Antibody Side Chains Against a Capnocytophaga Helix-Turn-Helix Domain Protein

A phenylalanine near the end of the chain was the most distinctive residue of the site on this target, a helix-turn-helix domain protein from Capnocytophaga. It belonged to a largely hydrophobic helical surface, which adjoined a short polar loop. Structures and outcomes alike were computed rather than measured, so every statement about binding is a prediction.

Target sequence: MKFLINIRKKRIEKGFSQEMMALELGISQSAYAKIENGKQKLPTRTLVRIAAILDTSIASLFDENVKDES

Starting antibody Fv: VH: EVQLVQSGAEVKKPGASVKVSCKASGYTFTSHYMHWVRQAPGQGLEWIGYIFLLVGQTTYARKFQGRVTMTADTSTSTVYMELSSLRSEDTAVYYCARGEVWGGKVPDYWGQGTLVTVSS VL: DVQVTQSPSSLSASVGDRVTITCRSSQSFLGDIMKLVLSWYLHKPGKAPQLLIYETSTRASGVPDRFSGSGSGTDFTLTISSLQPEDFATYYCQQTMSYPFTFGQGTKVEIK

In silico complex, binder last:
Amino acid sequence: MKFLINIRKKRIEKGFSQEMMALELGISQSAYAKIENGKQKLPTRTLVRIAAILDTSIASLFDENVKDES
Amino acid sequence: EVQLVQSGAEVKKPGASVKVSCKASGYTFTSHYMHWVRQAPGQGLEWIGYIFLLVGQTTYARKFQGRVTMTADTSTSTVYMELSSLRSEDTAVYYCARGEVWGGKVPDYWGQGTLVTVSS
Amino acid sequence: DVQVTQSPSSLSASVGDRVTITCRSSQSFLGDIMKLVLSWYLHKPGKAPQLLIYETSTRASGVPDRFSGSGSGTDFTLTISSLQPEDFATYYCQQTMSYPFTFGQGTKVEIK
């Protein structure tokens, strides 16, 4: 899924480990890795929280050409 | 109890700068967002931007990019918003508002507002 | 930019009336994500705005149950089932989907 690729790109750009993401979400690192790699479904509420942790707009995660501006 | 207490009213001339403070209490300051929102006379609410206190990063509406700076002092749990090159249309009440990560950044608790008047 | 447009801009009502305010988003997103990032505020002159509803339909703490929200896609509503004297105010919707986090233009609810 395209937004999973964008989540991974944004996480790496911010310098956040999968372990840090998992800690902030209250899940195991293994669970987070499965979500990010498309091995486990991503609940919509978790997507909203990931965008907040990554300090980005939800819109930018759906389209890599949408910049976090304005 | 969550409280956001803002600094007092300011009167400024065009071209000056203003720095408004917002002191937070009753929650873990560094795990939240702080938004700034303004309302000019007779107008609706306008989002200016936020600072994400976990990492100290800011995001500003394009309209304000280059004129606004948001900073924080974690030792006093205080956020500052500075707006430069003031114009008469910047006359407004300026609000700080907290946002939670778990709440999708939605502003939940608001400060009392700070009137900034820009007059020639 | 995602715009949210409110209707009506103002209305006159009496205590006890049912009031409905609408908020329309200029865009919708996959998975109905707008539902999780659409909120409503009450604002009276000289006071701080107050969060009423978040995630389209969840009342904020301390908000009376006469306030309710609903909607999906691009169309969202705030309903006040029986208007009280303290409810005369301006109401705003807001989206936190996309920067800038825009508010609707406001709906002023006035006493008839």

Numbering is sequential along each chain. Binder residues always carry VH or VL, and unlabelled residues belong to the target. At the start, VL covered the surface around Val48, Ile58 and Phe62, while VH met Arg49, Ala52 and the loop residue Asp55. Each round mutated the current lead, the best design up to that point.

Round 1. VH W102L left predicted binding about the same. The CDR-H3 tryptophan had rested against Leu25 and Arg49. Leucine stayed against Arg49 and added a backbone hydrogen bond to it, but no longer reached Leu25, and VL Phe29 left Ala59. The gain and losses may have cancelled, and the starting design remained the current lead.

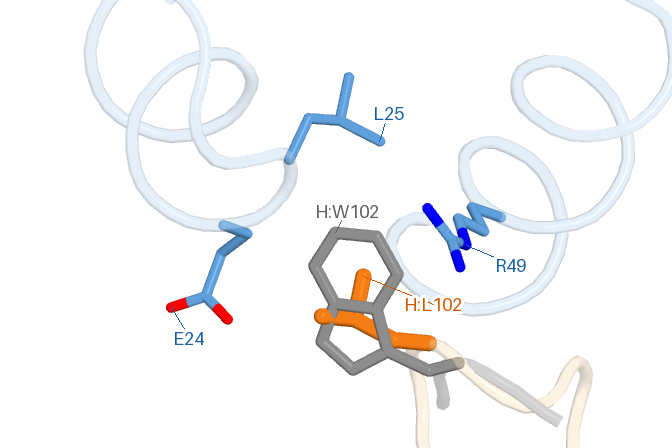
VH W102L beside Glu24, Leu25 and Arg49, with the old side chain gray, the new one orange and target residues blue. Dashes in these pictures mark polar contacts in a single prediction; only those that persist from model to model count as bonds in the text.

Round 2. With VL Y99S, the design was predicted to bind far more weakly. The CDR-L3 tyrosine had lain across Thr56, Ser57 and Asp68, whereas the serine variant could not be placed reliably. Serine keeps a hydroxyl but lacks the ring, so the broad aromatic surface was probably what mattered. Tyrosine stayed.

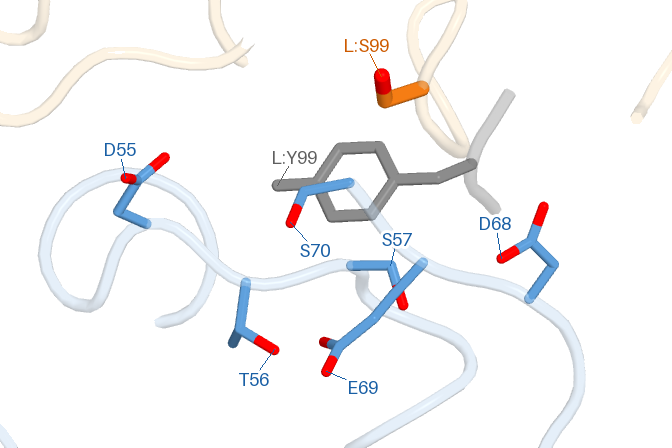
VL Y99S near target Thr56, Ser57 and Asp68.

Round 3. VL L30I made no appreciable difference in silico. In CDR-L1, leucine had only grazed Phe62. Isoleucine packed against it, but VL Met97 lost its own contact with that ring. One hydrophobic contact seemed to have replaced another, and the mutation was not kept.

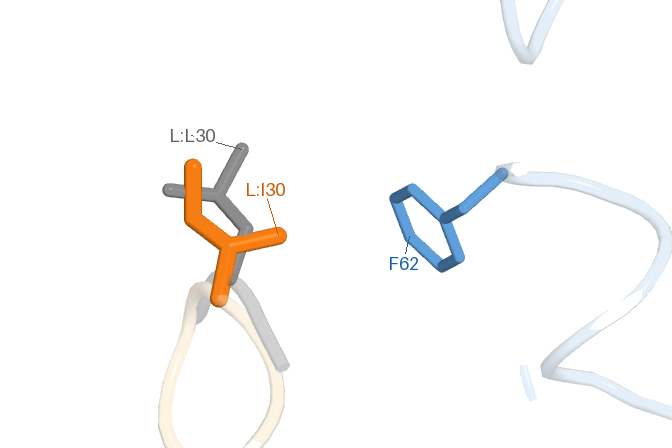
VL L30I beside target Phe62.

Round 4. VH G103L outperformed the current lead in silico and was carried forward. Neither glycine nor leucine at this CDR-H3 position touched the target consistently. However, VH Trp102 gained a backbone hydrogen bond to Arg49 and VL Val37 met Val48, while VL Phe29 left Ala59. The benefit was presumably indirect, perhaps because replacing a flexible glycine steadied the loop.

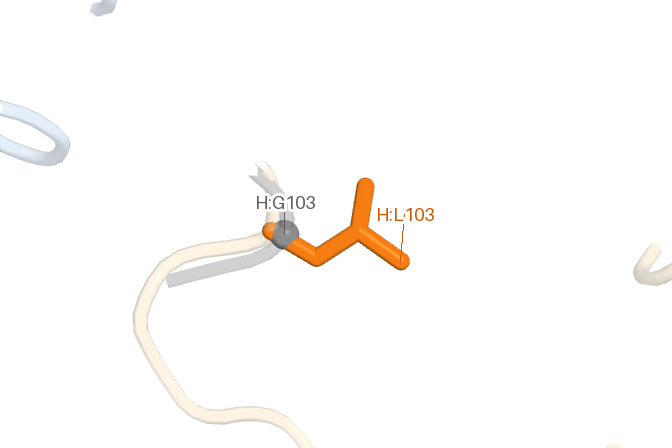
VH G103L, with no target residue near enough to be drawn.

Round 5. VH G104I was predicted to bind far more weakly and was discarded. This next glycine of CDR-H3 had skimmed Val48 and Ala52, and with isoleucine no dependable model of the complex emerged. A branched side chain may have crowded the site or strained the loop. Adjacent glycines thus responded very differently to added bulk.

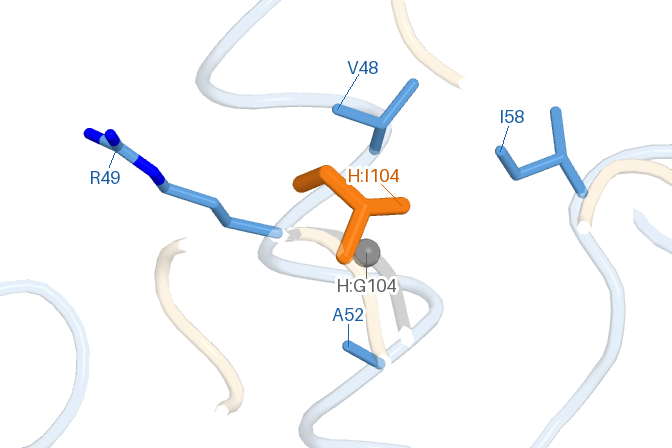
VH G104I among target Val48, Arg49, Ala52 and Ile58.

Round 6. VL G31L/M97V was predicted to bind far more tightly and became the current lead. In CDR-L1, glycine had only brushed Thr44, whereas leucine lay against Phe3 and Phe62, a natural pairing of an aliphatic side chain with aromatic rings. In CDR-L3, valine gave up methionine's contact with Phe62 but preserved the packing on Ile58 and the main-chain hydrogen bonds to Ile58 and Ala59. VL Phe29 and VL Leu30 also closed onto Phe62, and VL Ile33 onto Leu47. Fuller burial of this patch was a plausible cause, although the round could not apportion credit between the mutations.

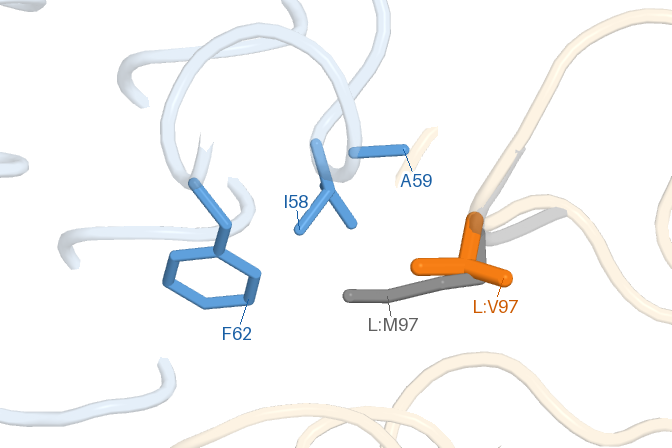
VL M97V beside target Ile58, Ala59 and Phe62.

Round 7. VH G104A underperformed in silico, so glycine stayed. Alanine, like glycine, made only glancing contact with Val48. Meanwhile VL Phe29 lost Phe62, VL Leu31 lost Phe3 and VL Ile33 lost Thr44. Even a methyl group in this part of CDR-H3 seemed enough to unsettle CDR-L1.

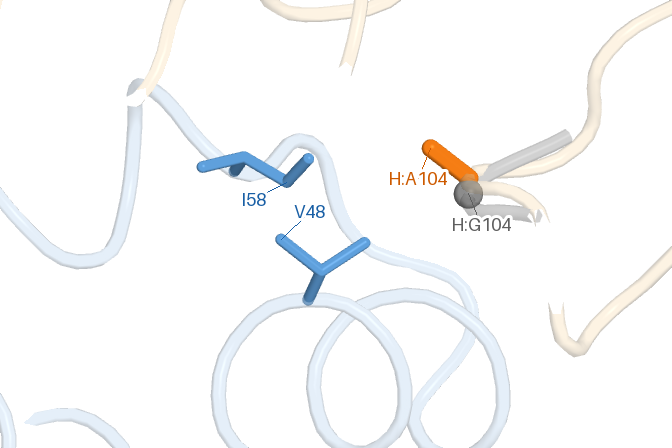
VH G104A near target Val48 and Ile58.

Round 8. VH G104Q/VL L36E underperformed by a wide margin in silico and was dropped. Glutamine pressed on Val48, which glycine had hardly reached. In CDR-L1, leucine had covered Thr44, Arg45 and Val48, and glutamate exchanged the Arg45 packing for a salt bridge. VL Leu31 shifted from Phe62 to Thr44, VL Val37 left Ile58, and VH Trp102 lost its hydrogen bond to Arg49. The new charge pair apparently could not offset these losses, though either mutation might have been responsible.

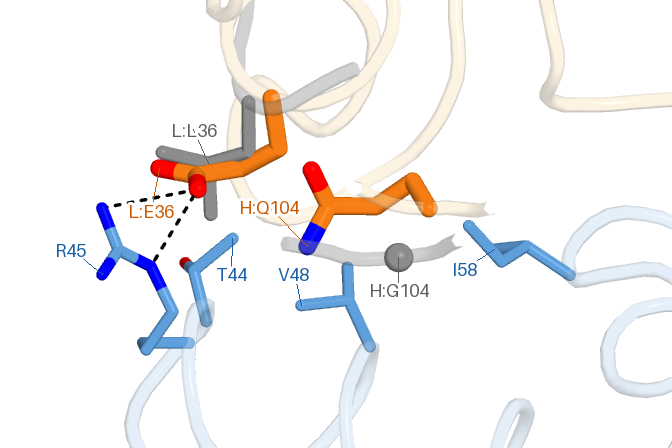
VH G104Q/VL L36E with target Thr44, Arg45, Val48 and Ile58.

Round 9. The variant VH F52R/VL T96L was predicted to bind far more weakly and was set aside. Arginine in CDR-H2 rested on Asp55 as phenylalanine had, without forming a salt bridge. Leucine in CDR-L3 remained as marginal to Ile58 as threonine. VH Tyr33 gained packing on Asp55 and VH Gln57 a hydrogen bond to Lys14, but VL Leu31 lost Phe3 and VL Ile33 lost Leu47. Contacts at the mutated positions did not explain so large a drop.

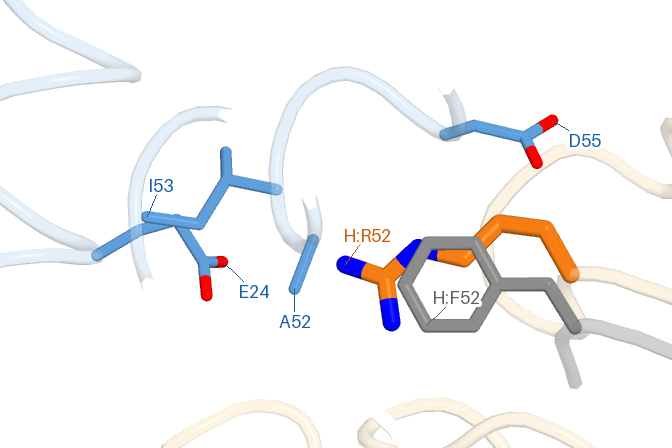
VH F52R near target Glu24, Ala52, Ile53 and Asp55.

Round 10. VH Y33I came out about level with the current lead in silico and was not adopted. The CDR-H1 tyrosine had touched Ala52 and hydrogen-bonded to its backbone, whereas isoleucine made no lasting contact. VH Lys105 traded Ala52 for a salt bridge with Asp55, VH Trp102 traded its Arg49 hydrogen bond for packing on Ile53, and VL Leu31 left Phe62. The new CDR-H3 contacts may have compensated for the losses.

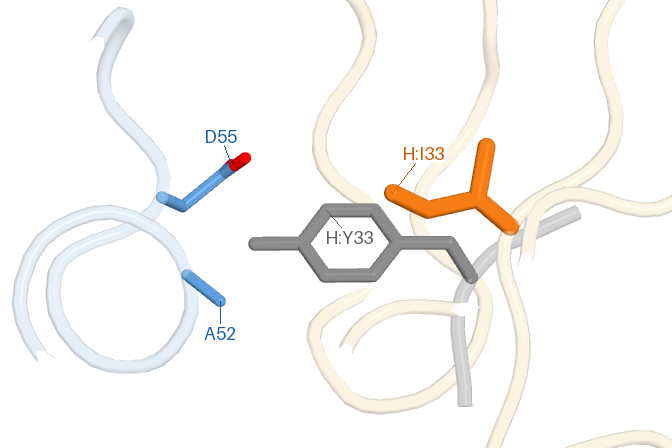
VH Y33I beside target Ala52 and Asp55.

Round 11. VH F52T/VL L36K greatly underperformed in silico and was rejected. Threonine scarcely reached Asp55, where phenylalanine had packed. Lysine kept leucine's contacts with Thr44 and Val48 but brought a positive charge close to Arg45. CDR-H3 gained Ile53 while losing packing on Leu25, a contact with Ala52 and the hydrogen bond to Arg49. Repulsion and the missing ring were both plausible costs, which this round could not separate.

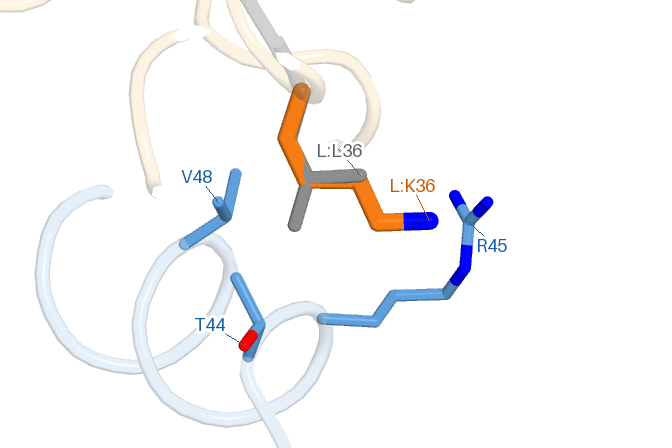
VL L36K beside target Thr44, Arg45 and Val48.

Round 12. With VL L31T, the design was predicted to bind far more weakly, so leucine was retained. It had spanned Phe3 and Phe62, while the shorter, polar threonine merely brushed Thr44. VL Phe29 and VL Ile33 also came away from Phe62, and VL Val37 from Ile58. This single mutation suggested that VL Leu31 anchored much of CDR-L1 on the hydrophobic patch.

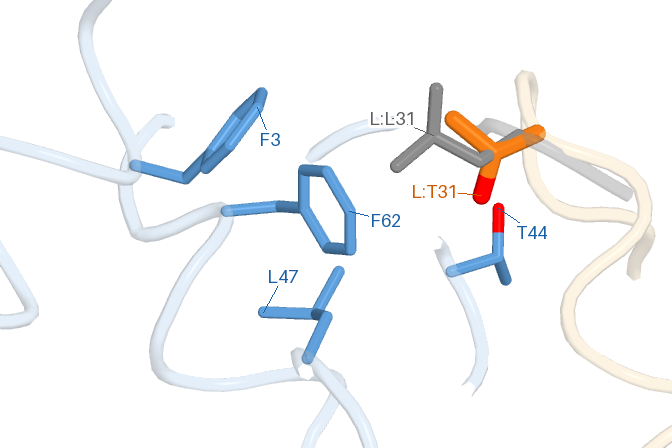
VL L31T among target Phe3, Thr44, Leu47 and Phe62.

Round 13. VH Y33H/Y50W underperformed severely in silico, and both tyrosines stayed. VH Tyr33 had engaged Ala52, and VH Tyr50 in CDR-H2 had hydrogen-bonded to Asp55. The variant gave no trustworthy bound arrangement. Since VH position 33 had tolerated isoleucine, suspicion fell on the bulky tryptophan, which lacks tyrosine's hydroxyl, but histidine could not be cleared.

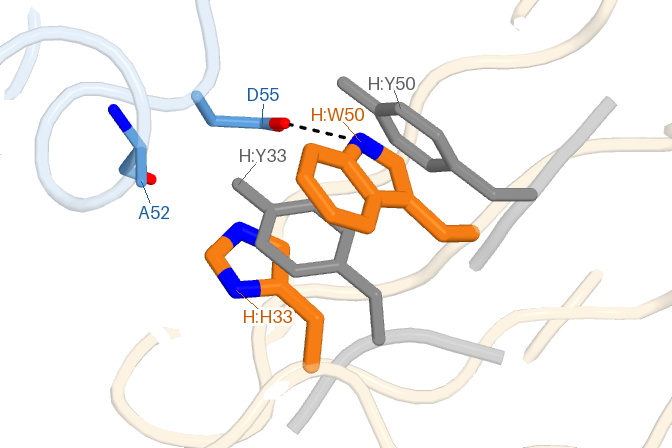
VH Y33H/Y50W near target Ala52 and Asp55.

Round 14. VH K105Y/VL L30I was predicted to bind far more weakly and went no further. The CDR-H3 lysine had touched Ala52 and hydrogen-bonded to the Thr56 backbone. Tyrosine did both, adding hydrogen bonds to the backbone of Ala51 and Ala52 and packing on Ala51 and Ile58. Isoleucine kept leucine's contact with Phe62, and VH Leu54 met Met20. Yet VL Phe29 lost Phe62, VL Leu31 lost Phe3 and VL Val37 lost Ile58. Because VL L30I had been neutral in an earlier background, tyrosine was the likelier cause, perhaps by displacing CDR-L1.

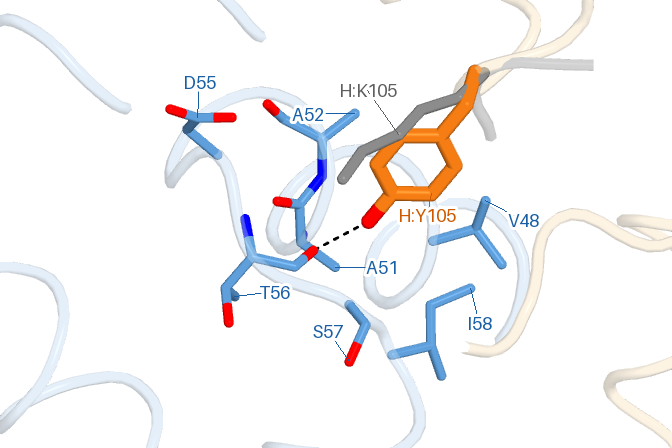
VH K105Y among target Ala51, Ala52, Thr56 and Ile58.

Round 15. VL V97L underperformed heavily in silico, and valine was kept. Leucine made the same main-chain hydrogen bonds to Ile58 and Ala59 and still lay on Ile58, but VL Phe29 left Phe62 and VL Val37 left Ile58. Compact valine may have left more room for CDR-L1 than either leucine or the original methionine.

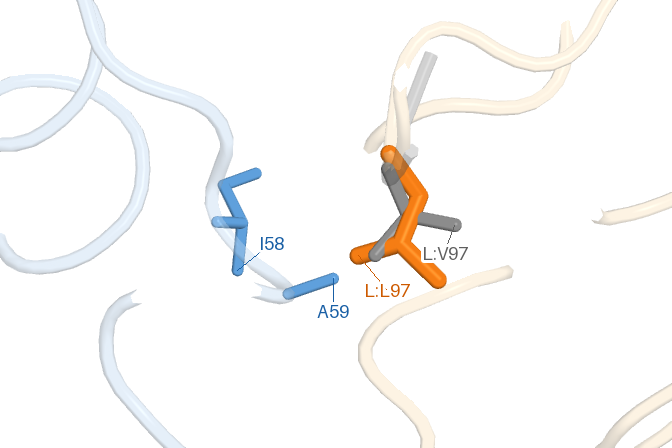
VL V97L beside target Ile58 and Ala59.

Round 16. VH L54R was predicted to bind more tightly and became the current lead. The CDR-H2 leucine had lacked a consistent partner, whereas arginine formed a salt bridge with Glu24. VH Tyr33 also gained a hydrogen bond to Asp55. A long, positively charged side chain appeared well suited to reaching this acidic edge of the site.

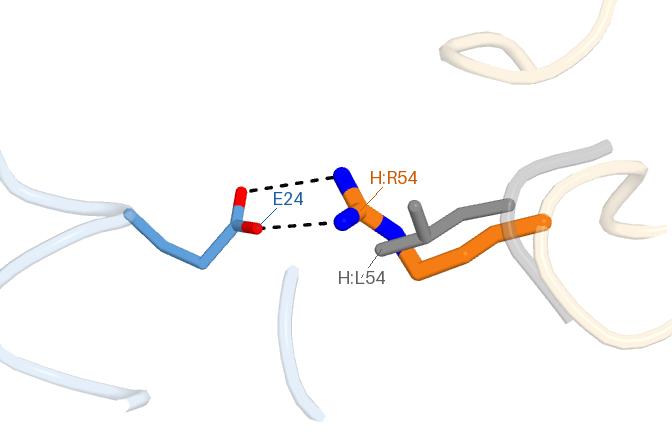
VH L54R beside target Glu24.

The best design overall combined VH L54R/G103L with VL G31L/M97V. It was predicted to bind far more tightly than the start, and its interface was modelled with confidence.

Final sequence: VH: EVQLVQSGAEVKKPGASVKVSCKASGYTFTSHYMHWVRQAPGQGLEWIGYIFLRVGQTTYARKFQGRVTMTADTSTSTVYMELSSLRSEDTAVYYCARGEVWLGKVPDYWGQGTLVTVSS VL: DVQVTQSPSSLSASVGDRVTITCRSSQSFLLDIMKLVLSWYLHKPGKAPQLLIYETSTRASGVPDRFSGSGSGTDFTLTISSLQPEDFATYYCQQTVSYPFTFGQGTKVEIK

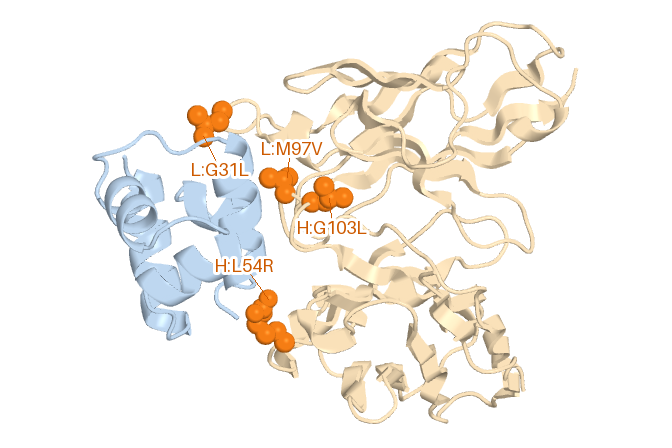
The whole final complex, with the target pale blue, the binder pale orange and side chains that differ from the start as orange spheres.

Above all, the predictions favored close hydrophobic cover of Phe3, Val48, Ile58 and Phe62. This came from leucine at VL 31, supported by VL Phe29, VL Leu30, VL Ile33, VL Leu36 and VL Val37. In CDR-L3 they favored a compact valine at VL 97, with its main chain bonded to Ile58 and Ala59, and an aromatic ring at VL 99. In VH they preferred leucine at 103, glycine at 104 and a positive charge at 54 facing Glu24. VH Tyr50 and VH Phe52 remained against Asp55, while VH positions 33 and 102 each tolerated an aliphatic replacement.

The predictions argued against adding a side chain at VH 104, enlarging VL 97, or placing small polar residues at VL 31 or VL 99. Less certainly, since these came only in paired mutations, they disfavored either charge at VL 36, tyrosine at VH 105, and replacing VH Tyr50 or VH Phe52. New polar contacts were most promising when they left the packing of CDR-L1 intact.